Student: How does a binder cover exposed leucines, a methionine and a phenylalanine while also accommodating the lysines and polar groups around them? That is the problem at this site on a bacterial four helix bundle protein, and the binder is a minibinder of 78 residues.

The target sequence is: MGVSIVSKTNFKELKIWQIAKDIAVDVYKITDSSSIKNDFSLRDQMRRAAVSIASNIAEGNDRESNKEFIRFLYISKGSCSELITQLMIAKEIGYIGSIEADALEEKIQKASQMIGSLIKSLYKLVNE

The starting design is: SDDDAAEDERNRRRLGGQLQAAIAGYAARNPYDPNDPSDPDYQTLKRLRDAFRKAVSEDDVNWDLAADLVAVIAKALQ

Co-folded model of the target and the binder:
Amino acid sequence: MGVSIVSKTNFKELKIWQIAKDIAVDVYKITDSSSIKNDFSLRDQMRRAAVSIASNIAEGNDRESNKEFIRFLYISKGSCSELITQLMIAKEIGYIGSIEADALEEKIQKASQMIGSLIKSLYKLVNE
Amino acid sequence: SDDDAAEDERNRRRLGGQLQAAIAGYAARNPYDPNDPSDPDYQTLKRLRDAFRKAVSEDDVNWDLAADLVAVIAKALQ
């Protein structure tokens, strides 16, 4: 019959959390380069947005309701859009090269799409 | 390829098993009539199984998303 199958501390097992955490690490590395590291305003904004993606997934997963989880997933998706905007600005002013910027943008867009798909599926389970 | 198809079938079987274990745990804690379609839990559990089956039946399955869907459903049934 078996063991209870849901842990209240399992956000680290979510693939989307692992992807978001990796994005945040990538943002720290890319904003530690010589071109952007002295622009504290943009660098810190990008880092904050990136950490927010993973942090809100984790917080939403630890909430007691699926409705709250959806709310936090929306916040994470919004942070993806914010980060993409900041990344494109950094690219356009020359802080980050096109190859690195485009690769990171693609990773963020895929994460955002995955978050969106998860929200859509959860809505079907909660509202239907 | 044949290797990709075999891996997809292993993933489908593994995640399907996890989903069925979650449903069984829920049913043990929340008895319902599994043969009564008018029972709200019957309909809810059927929708969960159908949603999973649809998600893993596409041509290019996102297995990370499928795994997260199962994990989130299992948490919801806690």

Tutor: We can compare each variant with the best design so far. All structures and effects on binding here come from computation, and none is measured.

Student: What happens with binder Ala74 to Trp?

Tutor: Ala74, on helix 3, has no steady target contact. The variant ranks about the same and is not kept. The tryptophan reaches target Val6, but that contact brings no evident benefit.

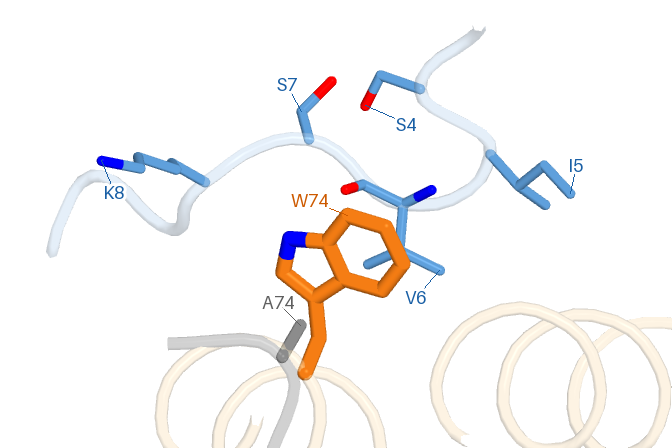
Ala74 to Trp near target Ile5, Val6 and Ser7, with the old side chain gray, the new one orange and target residues blue. Here and below, any dashes link polar atoms that lie close in one sampled model; the discussion ignores those that don't recur across predictions.

Student: And its neighbor, Lys75 to Tyr?

Tutor: Lys75 hydrogen-bonds to the backbone of target Asn61 and Arg63. This edit is predicted to impair binding. Tyrosine has no reliable placement, but a rigid phenol probably substitutes poorly for a flexible amine that can reach backbone carbonyls.

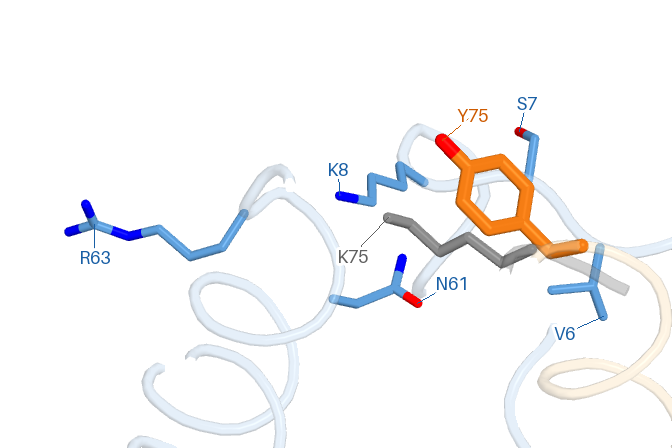
Lys75 to Tyr, with target Asn61 and Arg63.

Student: What about Asp68 to Met?

Tutor: Asp68, also on helix 3, lies against target Leu14 and Lys15 and hydrogen-bonds to the backbone of Lys15 and Ile16. Methionine ranks lower. Its pose is uncertain, though the likely cost is losing a carboxylate that accepts bonds from backbone NH groups.

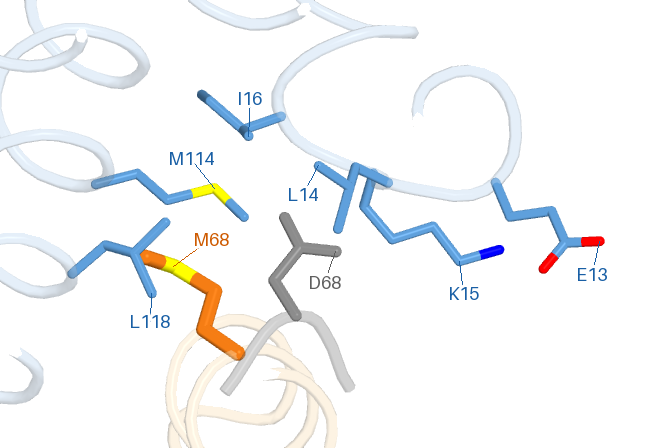
Asp68 to Met, laid onto the earlier pose beside target Leu14, Lys15 and Ile16.

Student: Suppose Arg47 to Lys comes with Ala74 to Val.

Tutor: Arg47, on helix 2, rests against target Glu128, while Ala74 has no steady partner. The prediction is essentially unchanged, so neither edit stays. Lys47 only grazes target Lys124, and Val74 makes no lasting contact.

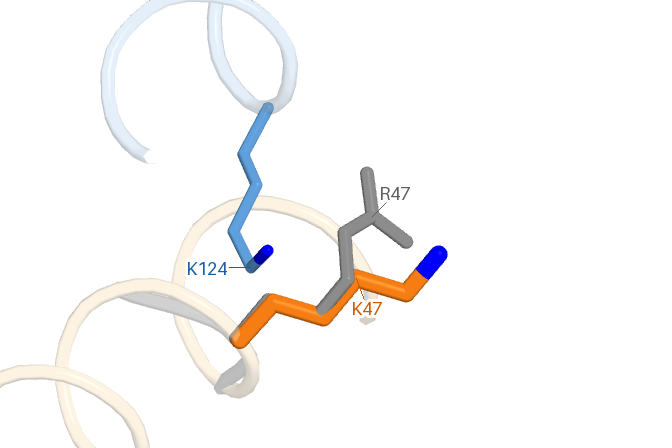
Arg47 to Lys near target Lys124, with the old binder laid onto the new pose.

Student: How does Asp64 to Trp fare?

Tutor: Asp64, early in helix 3, sits against target Lys15. The variant comes out behind in the prediction, with no dependable pose. A small acid may suit that lysine's surroundings better than a bulky neutral ring.

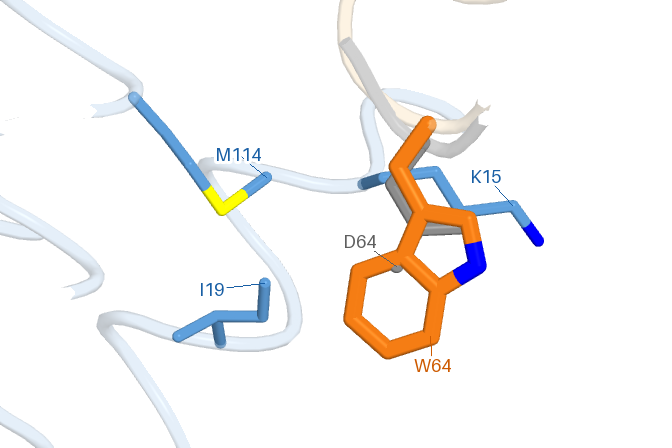
Asp64 to Trp, with target Lys15, Ile19 and Met114.

Student: And Ala21 to Ile?

Tutor: Ala21 is on helix 1 and has no steady contact with the target. The ranking holds level, and alanine stays. Isoleucine finds no partner either, which probably explains the indifference.

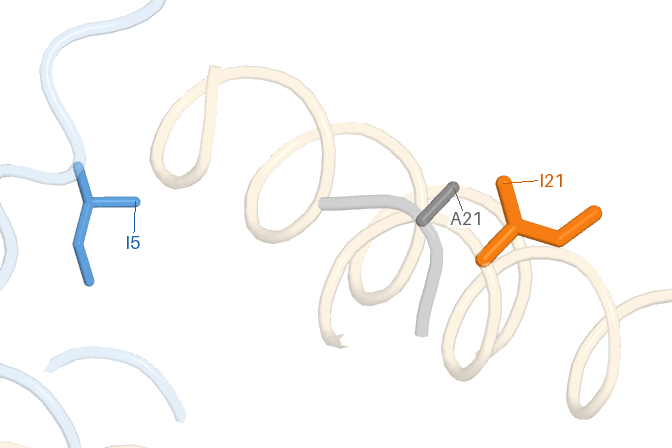
Ala21 to Ile, with target Ile5.

Student: What about Asp64 to Gln together with Leu65 to Tyr?

Tutor: Asp64 touches target Lys15, and Leu65 nestles against target Met114, Ser117 and Leu118. The modelled interaction gets much weaker, and the new contacts cannot be trusted. Lost charge or crowding by tyrosine could be responsible, but the pair does not separate them.

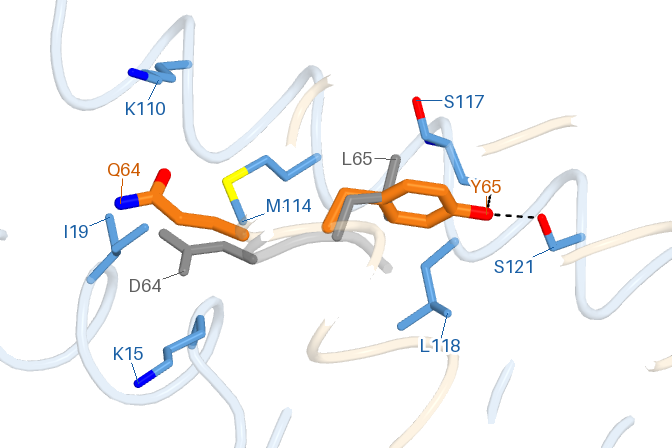
Asp64 to Gln and Leu65 to Tyr, with target Lys15, Met114, Ser117 and Leu118.

Student: What does Val72 to Thr do?

Tutor: Val72, on helix 3, contacts target Phe69 and Leu122. The edit is computed to be strongly unfavorable. No clear pose emerges, but threonine is nearly valine's shape, so the likely trouble is a hydroxyl facing nonpolar side chains.

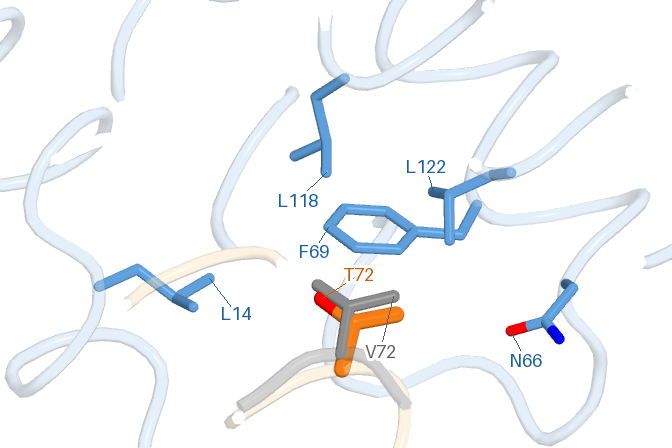
Val72 to Thr, with target Phe69, Leu118 and Leu122.

Student: And Asp68 to Tyr?

Tutor: This replaces the aspartate bonded to the backbone of target Lys15 and Ile16. It ranks far lower, without a reliable pose. Like methionine, tyrosine presumably cannot reproduce those bonds, and its ring may add crowding.

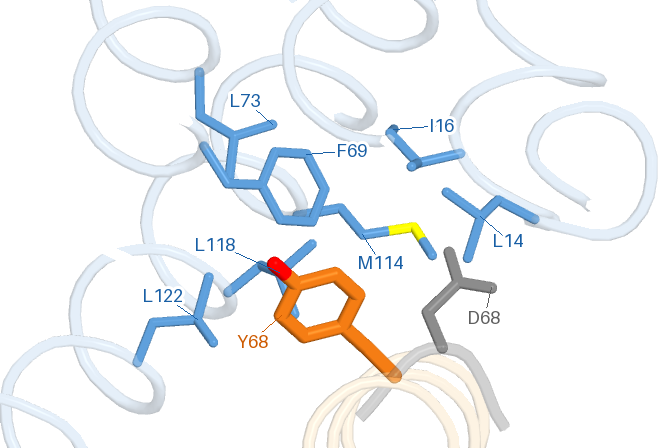
Asp68 to Tyr, laid onto the earlier pose near target Leu14, Ile16 and Leu118.

Student: What about Ala76 to Gln?

Tutor: Ala76, near the end of helix 3, just brushes target Asn66. The edit is predicted to improve binding, and this variant becomes the best design so far. Gln76 hydrogen-bonds to Asn66, plausibly because its longer, polar side chain spans the gap. The pose also shifts, so that bond may not be the whole reason.

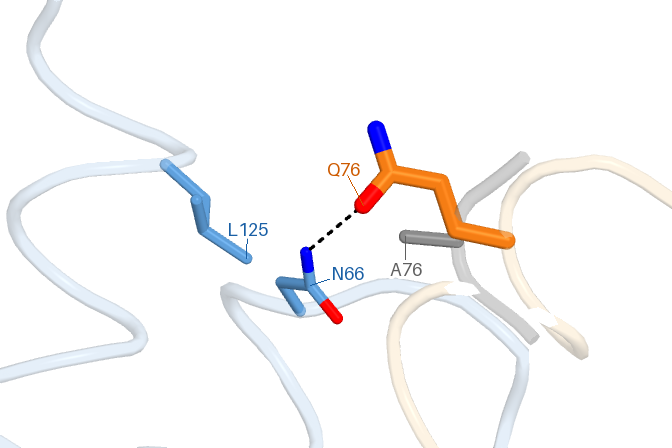
Ala76 to Gln, with target Asn66 and Leu125.

Student: With Gln76 carried forward, what does Ile73 to Glu do?

Tutor: Ile73, on helix 3, leans on target Leu125. The variant comes out far behind in the prediction. Its geometry is unresolved, but glutamate would probably have to shed water beside a leucine that offers its charge nothing in return.

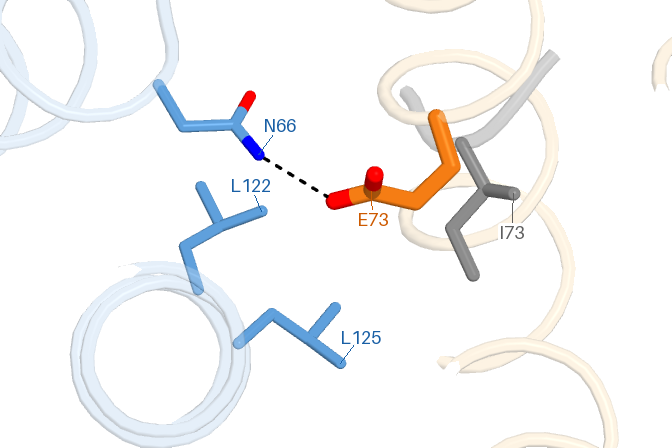
Ile73 to Glu, with target Asn66, Leu122 and Leu125.

Student: And Leu65 to Lys?

Tutor: Leu65 still meets target Met114, Ser117 and Leu118. Lysine is predicted to impair binding severely. It cannot be placed with confidence, though a long, charged side chain seems ill suited to this largely nonpolar patch.

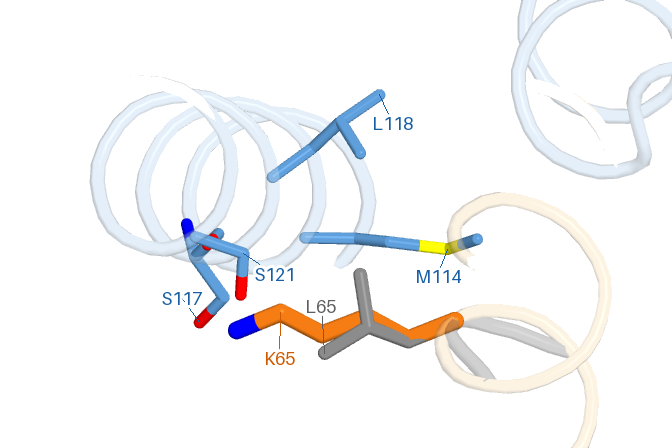
Leu65 to Lys, laid onto the earlier pose beside target Met114, Ser117 and Leu118.

Student: How about Asp64 to Leu with Leu65 to His?

Tutor: Asp64 now touches target Met114 as well as Lys15, and Leu65 occupies its usual patch. The pair ranks far lower and yields no trustworthy contacts. Removing the acid, introducing a polar ring, or both could account for it.

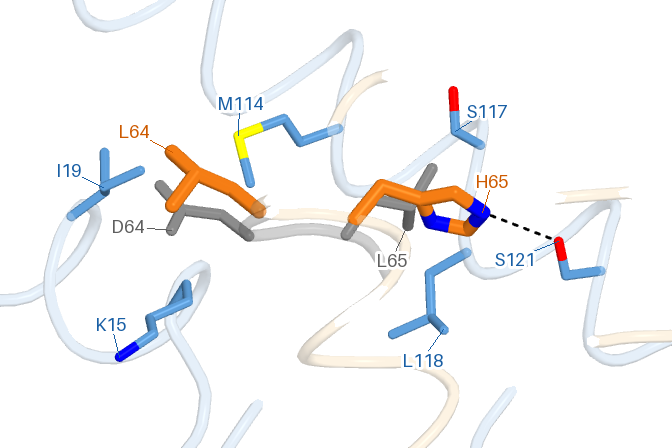
Asp64 to Leu and Leu65 to His, with target Lys15, Met114, Ser117 and Leu118.

Student: And Leu48 to Ala with Lys75 to Glu?

Tutor: Leu48, on helix 2, contacts target Leu125, and in the current pose Lys75 forms a salt bridge with target Glu64. Together the edits are computed to be highly unfavorable. The pose is uncertain. Charge reversal could turn attraction into repulsion, but the smaller side chain at binder position 48 may contribute.

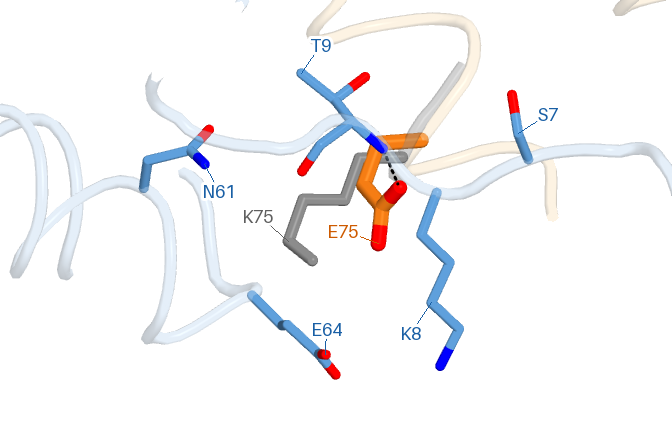
Lys75 to Glu, with target Asn61 and Glu64.

Student: What happens with Leu65 to Val?

Tutor: Leucine starts against target Met114, Ser117 and Leu118. The modelled interaction gets much stronger, making this the best design so far. Valine keeps those partners, and contacts appear elsewhere: binder Ala51 with target Lys124, binder Asn62 with target Met114, and binder Asp68 with target Leu118. A shorter side chain that remains nonpolar may let the binder settle closer. That would also fit the lower ranks of the variants with lysine, tyrosine or histidine here.

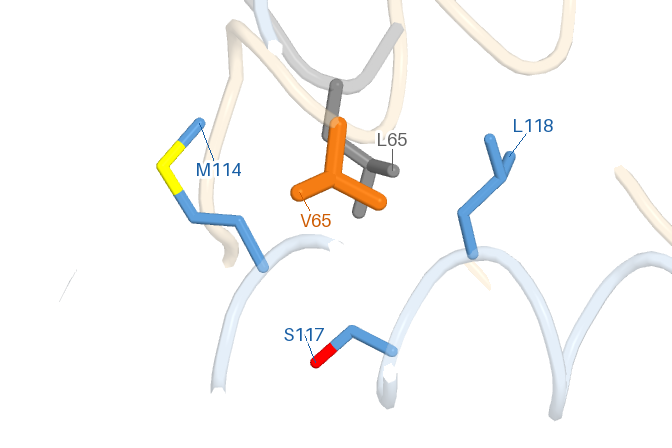
Leu65 to Val, with target Met114, Ser117 and Leu118.

Student: Keeping Val65, what about Leu48 to Ser with Ala55 to Leu?

Tutor: Both are on helix 2, where Leu48 rests on target Leu125 and Ala55 skims target Ser121. The variant ranks higher, and both edits join the best design so far. Ser48 only grazes target Leu125, while Leu55 lightly touches target Ser117 and Ser121. These faint contacts do not explain the gain, and neither edit can be credited alone.

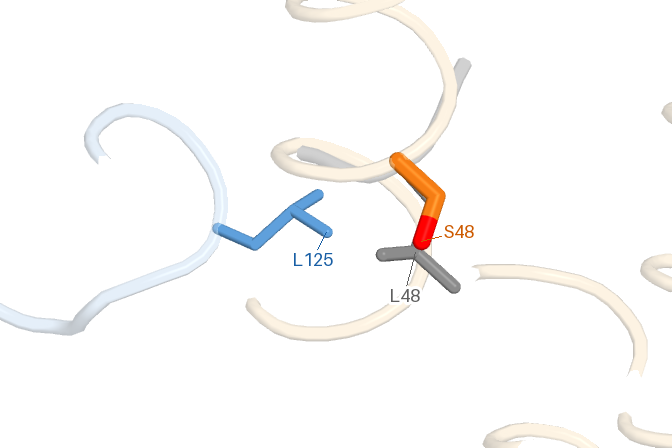
Leu48 to Ser, with target Leu125.

Student: And Ser38 to Asn?

Tutor: Ser38 lies in a binder loop with no steady target contact. The prediction hardly moves, so serine remains. Asparagine likewise makes no lasting contact.

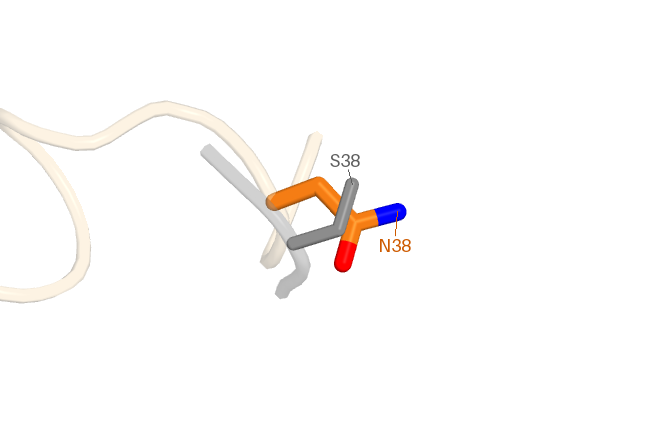
Ser38 to Asn, with no target residue close enough to be drawn.

Student: What does Leu69 to His do?

Tutor: Leu69, in the middle of helix 3, sits against target Leu118 and Ser121. Histidine comes out far behind in the prediction. It touches and hydrogen-bonds to Ser121 but gives up the Leu118 contact. Binder Glu58 also loses its salt bridge to target Lys120, and binder Lys54 comes near the like charge of target Lys124. The new bond apparently cannot repay the lost packing and poorer electrostatics.

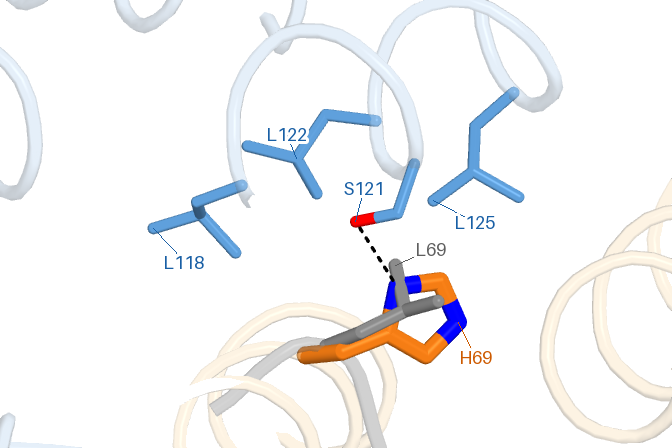
Leu69 to His, with target Leu118, Ser121, Leu122 and Leu125.

Student: And Val72 to Ile?

Tutor: Val72 currently contacts target Phe69. Isoleucine ranks about equally, so valine stays. The larger residue reaches target Leu14, Leu118 and Leu122 as well as Phe69, and binder Arg47 gains a hydrogen bond to target Asn127. Set beside threonine, this suggests that being nonpolar matters more here than making extra contacts.

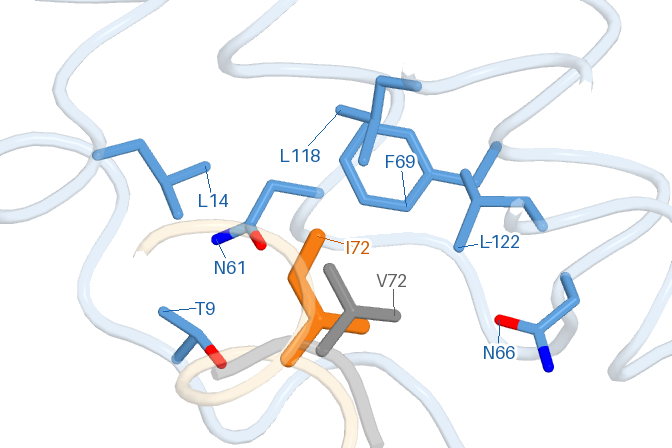
Val72 to Ile, with target Leu14, Phe69, Leu118 and Leu122.

Student: Which design is best overall?

Tutor: It carries Leu48 to Ser, Ala55 to Leu, Leu65 to Val and Ala76 to Gln, and it ranks far higher than the start, with a confidently predicted interface.

Its sequence is: SDDDAAEDERNRRRLGGQLQAAIAGYAARNPYDPNDPSDPDYQTLKRSRDAFRKLVSEDDVNWDVAADLVAVIAKQLQ

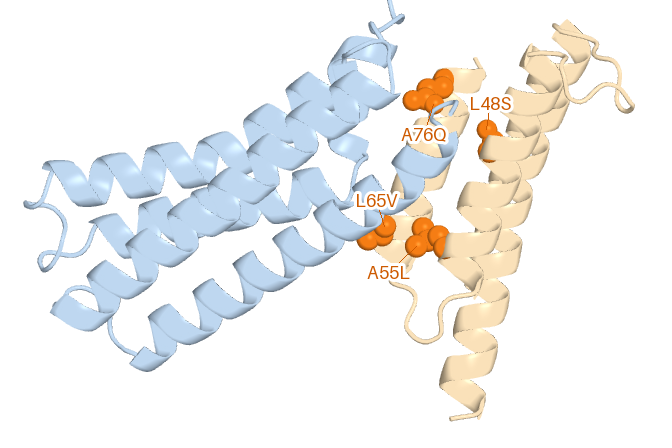
The whole final complex, with the target pale blue, the binder pale orange and side chains that differ from the start as orange spheres.

Student: So what does this target want from a binder?

Tutor: The predictions favor a nonpolar face on helix 3. Compact Val65 meets target Met114 and Leu118, Leu69 covers target Leu118, valine or isoleucine at 72 meets target Phe69, and Ile73 rests on target Leu125.

Around that face they favor polar groups with specific partners: binder Asp68 for the backbone of target Lys15 and Ile16, binder Lys75 for the backbone of target Asn61, and binder Gln76 for target Asn66. Binder Asp64 is preferred beside target Lys15, and binder Glu58 pairs with target Lys120, though no variant edits it. On helix 2, Ser48 and Leu55 are favored as a pair, while the edits at binder positions 21, 38, 47 and 74 make little difference.

The predictions argue against polar or charged residues in the nonpolar face, long or bulky ones at 65, and large neutral replacements for the charged residues at 64, 68 and 75.